Substitutions in a nanobody directed at 4a-hydroxytetrahydrobiopterin dehydratase

The surface that the nanobody covers on its target, 4a-hydroxytetrahydrobiopterin dehydratase from a Flavobacteriaceae bacterium, combines an exposed strand edge, neighbouring hydrophobic side chains and helices bearing glutamates. Every structure and binding effect described here, however plausible, is computed rather than measured.

Target sequence: MTLYTSNTYAIALEEAAEHWHWLNGALNAEFLFLDFKEAFAFMQQVANLAENHQHHPDWQNIYNKVQIRLHTHDQKAVTDLDIELAKSISALYEKLISAKI

Starting nanobody: QVQLVESGGGLVQAGGSLRLSCAASGRTSNLLHMGWFRQAPGKEREFVAAIGRRGRRTYYADSVKGRFTISRDNAKNTVYLQMNSLKPEDTAVYYCAASEFNVPLRLIAKFGLYWGQGTQVTVSS

Co-folded model of the target and the binder:
């Protein structure tokens, strides 16, 4: 299991690095949507990704905003689990913004 | 707070070129997308081009694909719009925009956090 740092996370994320930033030992992303329904639909799809990865975000939703924080709690670090889930979330997001919904 | 200042607008003949610049200052480290919108007289502000935080992903309106190129110099906190093969229909005030959030392109005009003052581009025939 690889541990990542503020200097190594972005290379590992590849194209997903466009959406995520390092803050307080974690990967962070903030997403805005048209309204609550779009934000919640995104969260439902993220929940499916989290179950498939067996790795779950620390996140919150306020109306049309979804904030996601990824870290591996028992490692107190960013690991491959966080990187792979972040990539999946970024791919989901890019698919959504290329559609008209 | 982030301030955006556009420059490079002016009068140019059809078929000509201009390069717009947008310099960002203030707390710029959290900016994600930066881009360009334009507004012609009597029309709504419309999307032109956007570029991601790292400069790898670019997005263009269909009306400008192949003629306009967006680029980003993060060392200077500046985004550029190279406009080639200009048409009278490109006449508008061009606005720089930036967001600290991942936001779909269709929503940036509604939810963009920061906007510049605009720079006039006039393309004569």

Numbering is sequential along each chain and follows no antibody scheme. Initially, the binder's arginine-rich CDR2 loop faces target Glu15, Glu18 and Glu94, while its CDR3 loop lies along target Glu30 to Leu34 and reaches target Tyr93 and Ile97. Each variant is made from the best design so far, called the parent, and its substitutions are carried forward only where stated.

Y59L+K110R replaces binder Tyr59, which hydrogen-bonds to target Glu94, and binder Lys110, which grazes target Leu34. The variant is predicted to bind about as tightly as the parent. Leu59 finds no lasting partner, Arg110 stays peripheral, and binder Arg106 loses its salt bridge to target Glu38. The tyrosine's hydrogen bond appears dispensable.

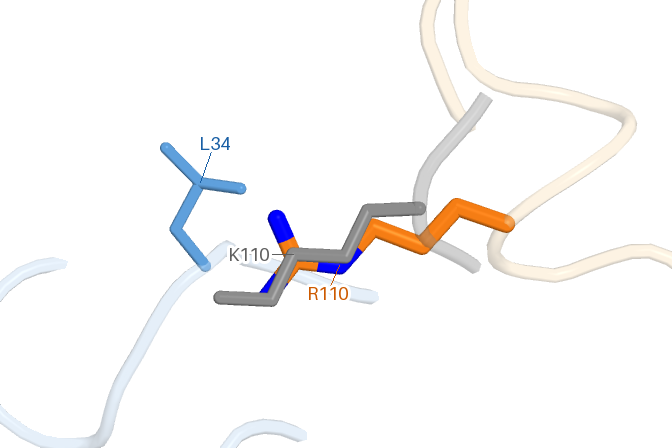
K110R beside target Leu34, with the old side chain gray, the new one orange and target residues blue. The close-ups each come from a single predicted structure, whose polar contacts are dashed; the text follows the consensus of the predictions, so the two can differ.

Y59R+R106K alters the same tyrosine and the binder arginine that pairs with target Glu38. Should the binder carry both, its predicted affinity holds roughly steady. Arg59 makes no persistent contact and Lys106 only brushes target Lys100 and Ile101, suggesting that the salt bridge is also expendable.

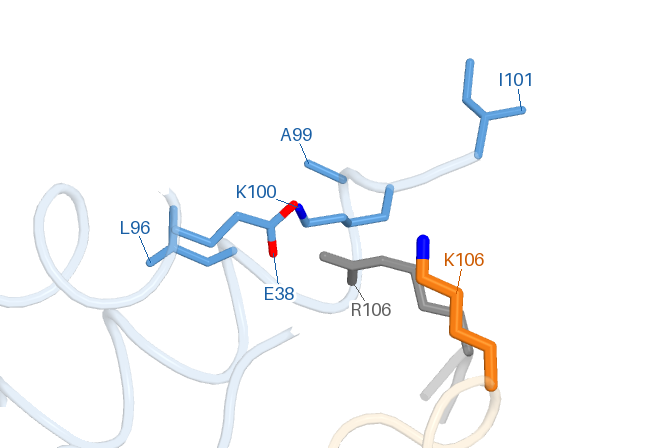
R106K with target Glu38, Lys100 and Ile101.

N102H+V103I changes adjacent CDR3 residues. Binder Asn102 rests against target His19, Phe31 and Tyr93. Its side chain hydrogen-bonds to the backbone of target His19 and Glu30, and its backbone pairs with that of target Glu30 and Leu32. Binder Val103 leans on target Leu32. The computed result is a loss in affinity. Ile103 keeps the valine's contacts, but His102 lacks the side-chain bond to target Glu30. That is a plausible cause, although the bulkier isoleucine may contribute.

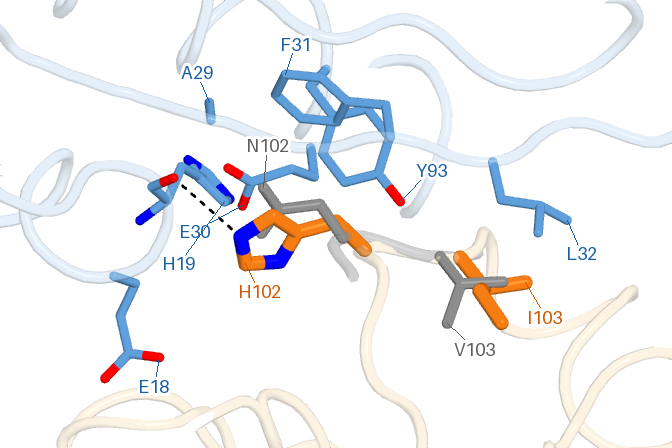
N102H+V103I with target His19, Glu30, Phe31, Leu32 and Tyr93.

N102D+R106V makes the backbone-binding asparagine acidic and removes the binder's partner for target Glu38. With these substitutions, modelled binding is far looser. No reliable complex emerges, so new contacts cannot be read. Aspartate has nearly the shape of asparagine but cannot donate hydrogen bonds to backbone carbonyls, which may explain the loss, though it is not tested alone.

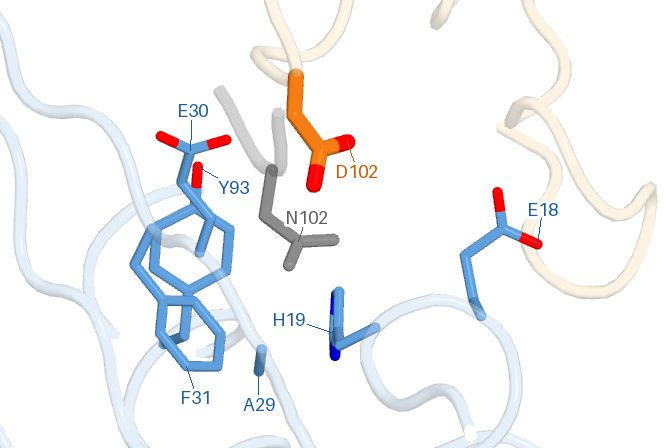
N102D with target His19, Glu30 and Phe31.

L107E puts a charge in place of binder Leu107, which lies against target Phe33 and Leu34. Against the target, this variant is predicted to perform far better, and it becomes the parent. Glu107 itself has no stable contact. Elsewhere, binder Arg53 settles against target Glu18, binder Arg54 takes over its bond to the backbone of target Trp20, and binder Asn102 adds packing against target Glu30, while the salt bridge to target Glu38 disappears. The loops may seat better, but these small changes do not clearly explain so large a gain.

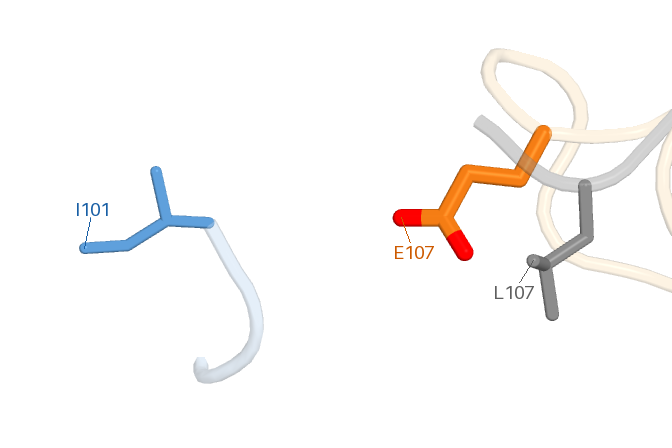
L107E near target Ile101, with the old binder superimposed on the new pose.

R57K+R106E changes binder Arg57, which touches target Glu18 and forms a salt bridge with target Glu94, and binder Arg106, now without a regular partner. On this prediction, the pair would leave binding about the same. Lys57 preserves the salt bridge and Glu106 remains free, so either positive side chain seems adequate at position 57.

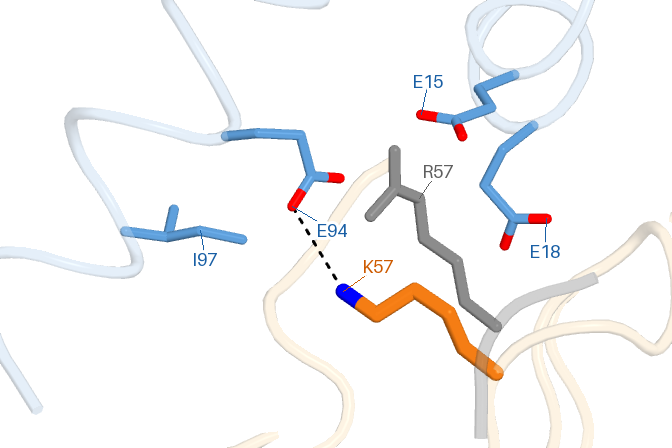
R57K with target Glu15, Glu18, Glu94 and Ile97.

R54L removes a binder arginine that lies over target Ala17 and Glu18 and hydrogen-bonds to target Tyr9 and the backbone of target Ala17 and Trp20. The modelled complex is about as tight as the parent's. Leu54 gives up the side-chain bonds but retains the packing and its own backbone bond to target Glu18, which may be what matters here. A new bond from binder His33 to that glutamate could also compensate.

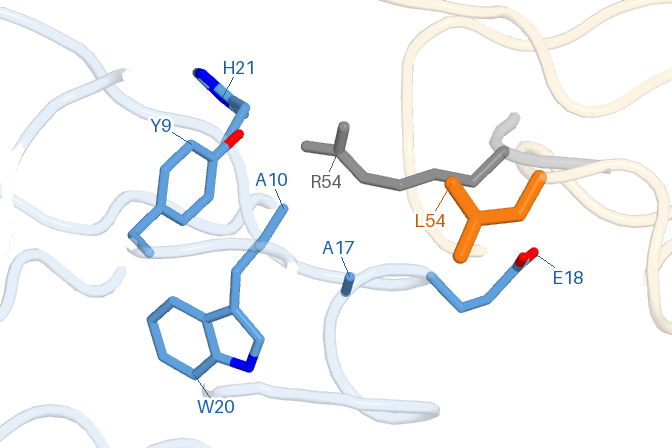
R54L with target Tyr9, Ala17, Glu18 and Trp20.

R54L+N102L repeats that substitution and removes the binder amide that grips the backbone of target His19 and Glu30. Should the binder carry both leucines, its affinity is expected to fall sharply. The binder cannot be placed with confidence. Since R54L alone is tolerated, N102L is the likely cause.

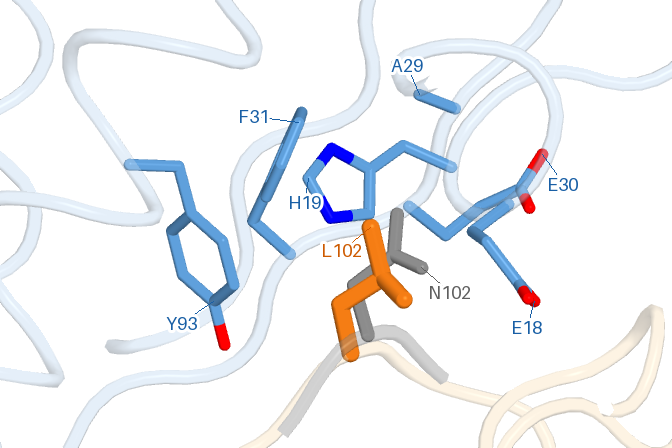
N102L with target His19, Glu30 and Tyr93.

N102L alone removes the same amide from between target His19 and Glu30, leaving binder Arg54 intact. The prediction is a large loss in affinity. Again no dependable pose results, which shows that this substitution suffices. Leucine is close to asparagine in size, so the missing hydrogen bonds are the probable reason.

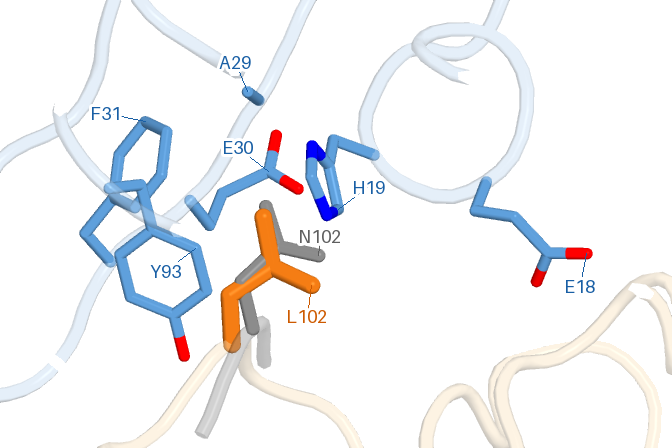
N102L with target His19, Ala29, Glu30 and Phe31.

P104L replaces the binder proline that sits against target Ile97. Here the binder is predicted to hold the target more loosely. Leu104 reaches target Leu96, Ile97 and Lys100, but the pose shifts and binder Arg54 loses its bonds to target Tyr9 and Ala17. The larger hydrophobic group may gain local packing at the expense of the overall fit.

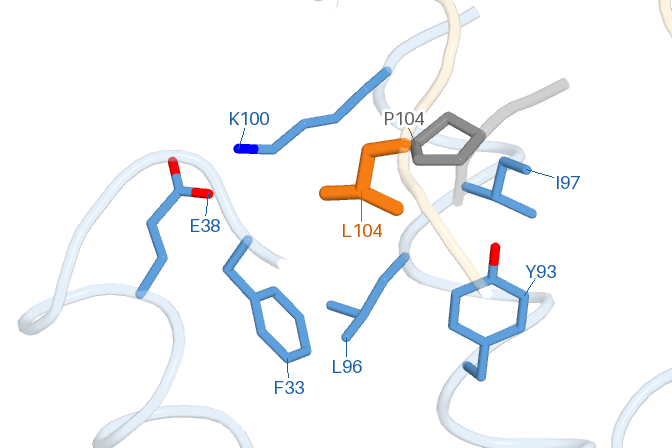
P104L with target Leu96, Ile97 and Lys100.

R57H+N102S changes the binder arginine paired with target Glu94 and the asparagine bonded to target His19 and Glu30. In the model, this variant performs far worse than the parent. His57 trades the salt bridge for a hydrogen bond to target Glu15. Ser102 keeps the backbone pairing but lacks the side-chain bonds, probably because it is too short. Either change could contribute.

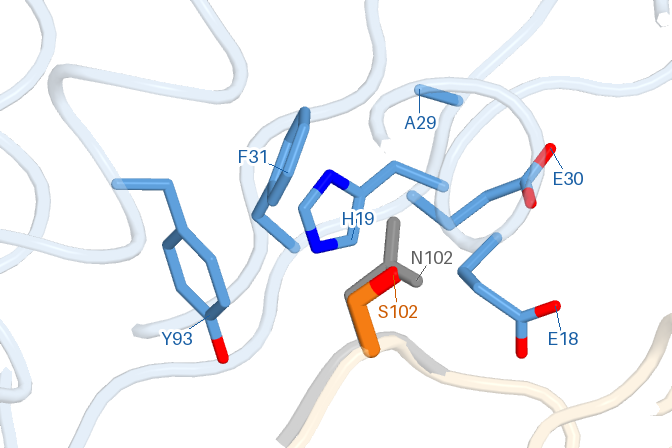
N102S with target His19, Glu30, Phe31 and Tyr93.

R53N+N102G replaces binder Arg53, which contacts target Glu18 through packing and a backbone hydrogen bond, and deletes the side chain that bridges target His19 and Glu30. On this prediction, binding would be much weaker. No trustworthy arrangement is found. Glycine would leave the site empty and make the loop more flexible, although its effect cannot be separated from that of R53N.

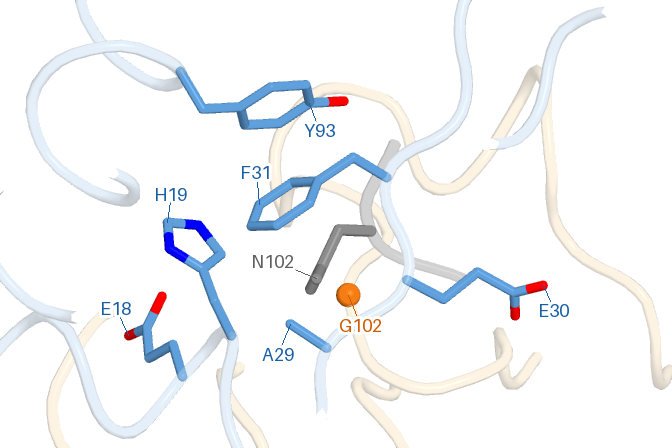
N102G with target His19, Glu30 and Phe31.

F111L replaces the binder's aromatic ring that covers target Leu32, Phe33 and Leu34. The resulting complex is predicted to be less tight than the parent's. Leu111 still meets target Leu32 and Phe33 but no longer Leu34, and several CDR2 contacts rearrange. The broader ring apparently suits this hydrophobic patch better.

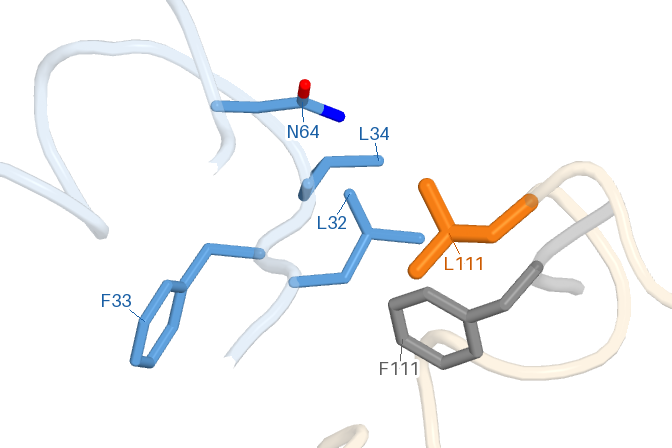
F111L with target Leu32, Phe33 and Leu34.

N102K puts a long, positive side chain where the binder's amide meets target His19 and Glu30. Should the binder carry it, computed affinity drops steeply. The model settles on no credible pose. Despite the nearby target glutamates, this site seems to require a compact hydrogen-bonding group more than an opposite charge.

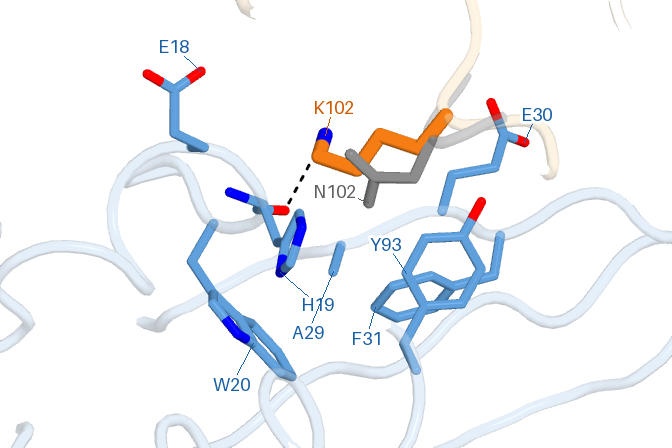
N102K with target Glu18, His19 and Glu30.

R57K+P104E changes binder Arg57, in contact with target Glu18 and Glu94, and binder Pro104, in contact with target Ile97. The pair yields a predicted gain in affinity and is carried into the parent. Lys57 keeps the salt bridge. Glu104 gives up the proline's packing, and its backbone hydrogen-bonds to target Tyr93, which no longer bonds to binder Asn102. Replacing proline frees a backbone NH and may relax the loop. The earlier neutral variant containing R57K also hints at P104E, but neither substitution is isolated, and P104L shows that removing the proline is not enough.

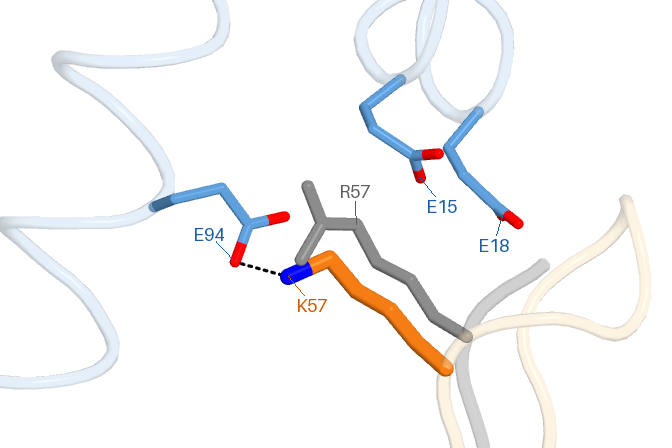
R57K with target Glu15, Glu18 and Glu94.

R56G+N102F replaces binder Arg56, which only skims target Glu15 and Glu18, and binder Asn102, still bonded to target His19 and Glu30. This binder is expected to bind far more loosely than the new parent. Its placement is unresolved. A bulky ring unable to make the amide's bonds is the likelier cause, though glycine could also unsettle CDR2.

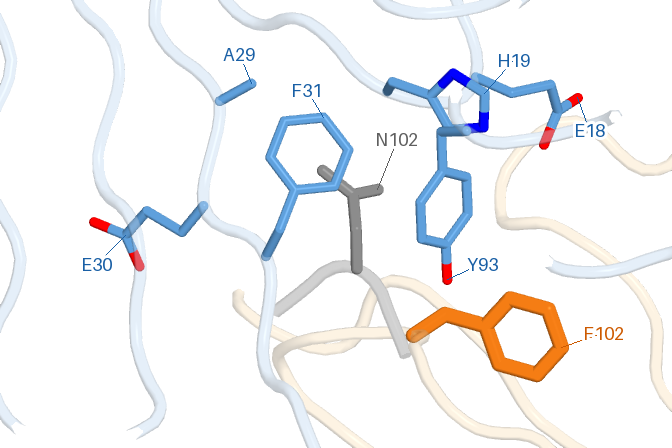
N102F with target His19, Glu30, Phe31 and Tyr93.

N102L+R106E removes the same backbone-binding amide and reverses the charge of binder Arg106, which now rests on target Ile101. Against the target, predicted performance is far below the parent's. There is no well-defined complex to inspect. R106E was tolerated in an earlier pair, which points to the leucine.

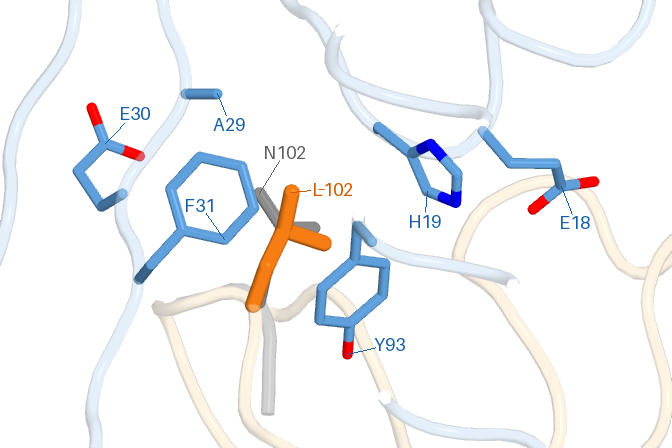
N102L with target Glu18, His19 and Glu30.

N102L is next made alone in this parent, where the asparagine nestles against target His19, Glu30 and Phe31. On this prediction, it would make binding much weaker. This time a pose is available: Leu102 touches target His19, Phe31 and Tyr93 and keeps the backbone pairing, but the side-chain hydrogen bonds are gone. Filling the space apparently cannot replace satisfying the target's polar backbone.

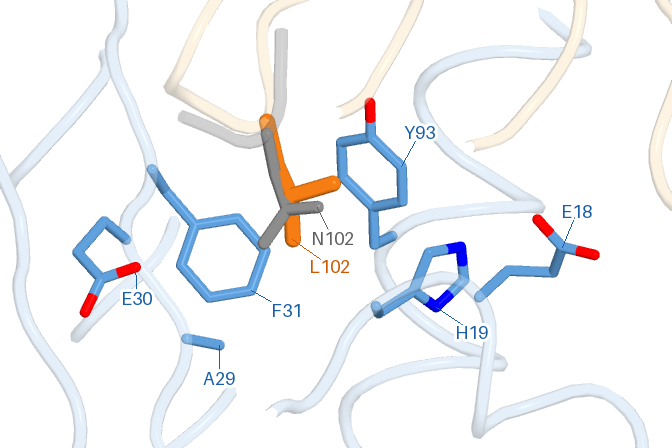
N102L with target His19, Phe31 and Tyr93.

F111L is also repeated in this parent, whose Phe111 still spans target Leu32, Phe33 and Leu34. The modelled variant binds less tightly than the parent. Leu111 makes only glancing contact with target Leu32, Phe33 and Asn64, and binder Glu104 loses its bond to target Tyr93. A loss in both backgrounds supports a role for the ring's broad surface.

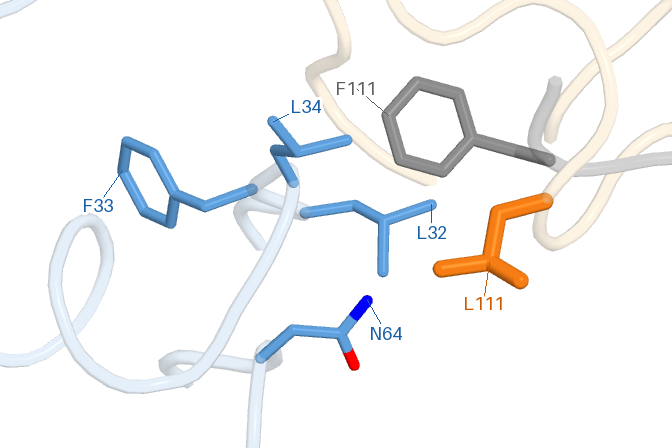
F111L with target Leu32, Phe33, Leu34 and Asn64.

The best design overall is R57K+P104E+L107E, which has a confidently modelled interface and is predicted to bind far better than the starting nanobody.

Final sequence: QVQLVESGGGLVQAGGSLRLSCAASGRTSNLLHMGWFRQAPGKEREFVAAIGRRGRKTYYADSVKGRFTISRDNAKNTVYLQMNSLKPEDTAVYYCAASEFNVELREIAKFGLYWGQGTQVTVSS

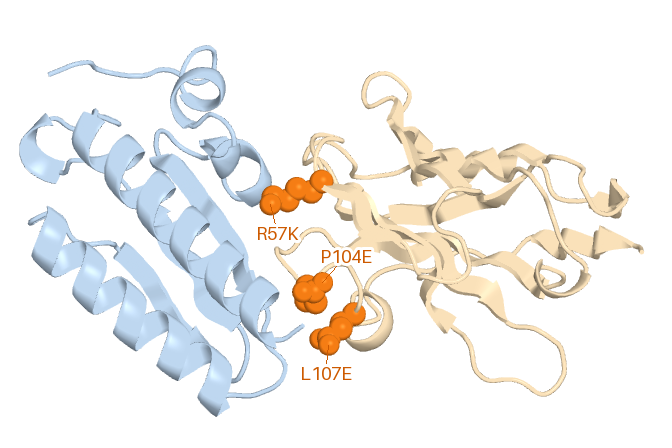
The final complex, with the target pale blue, the binder pale orange and side chains that differ from the start as orange spheres.

The predictions favor, above all, asparagine at binder position 102, where a compact, neutral amide bonds to the backbone of target His19 and Glu30 while the main chain pairs with the target's strand edge. Every variant that replaces it fares worse. They also favor phenylalanine over leucine at binder position 111, covering target Leu32 to Leu34. Binder Phe101 and Val103 add packing around target Leu32, though neither is varied alone. In CDR2, binder positions 53 and 54 hold target Glu18 through packing and backbone bonds, with arginine or leucine acceptable at 54, and lysine or arginine at 57 pairs with target Glu94.

Glutamate is preferred to leucine at binder position 107, for reasons the contacts leave open, and is favored at 104 in combination with Lys57. Binder positions 59, 106 and 110 appear tolerant. The changes to avoid, on these predictions, are replacing Asn102, shrinking Phe111 and placing leucine at 104, where extra hydrophobic contact comes with a shifted pose.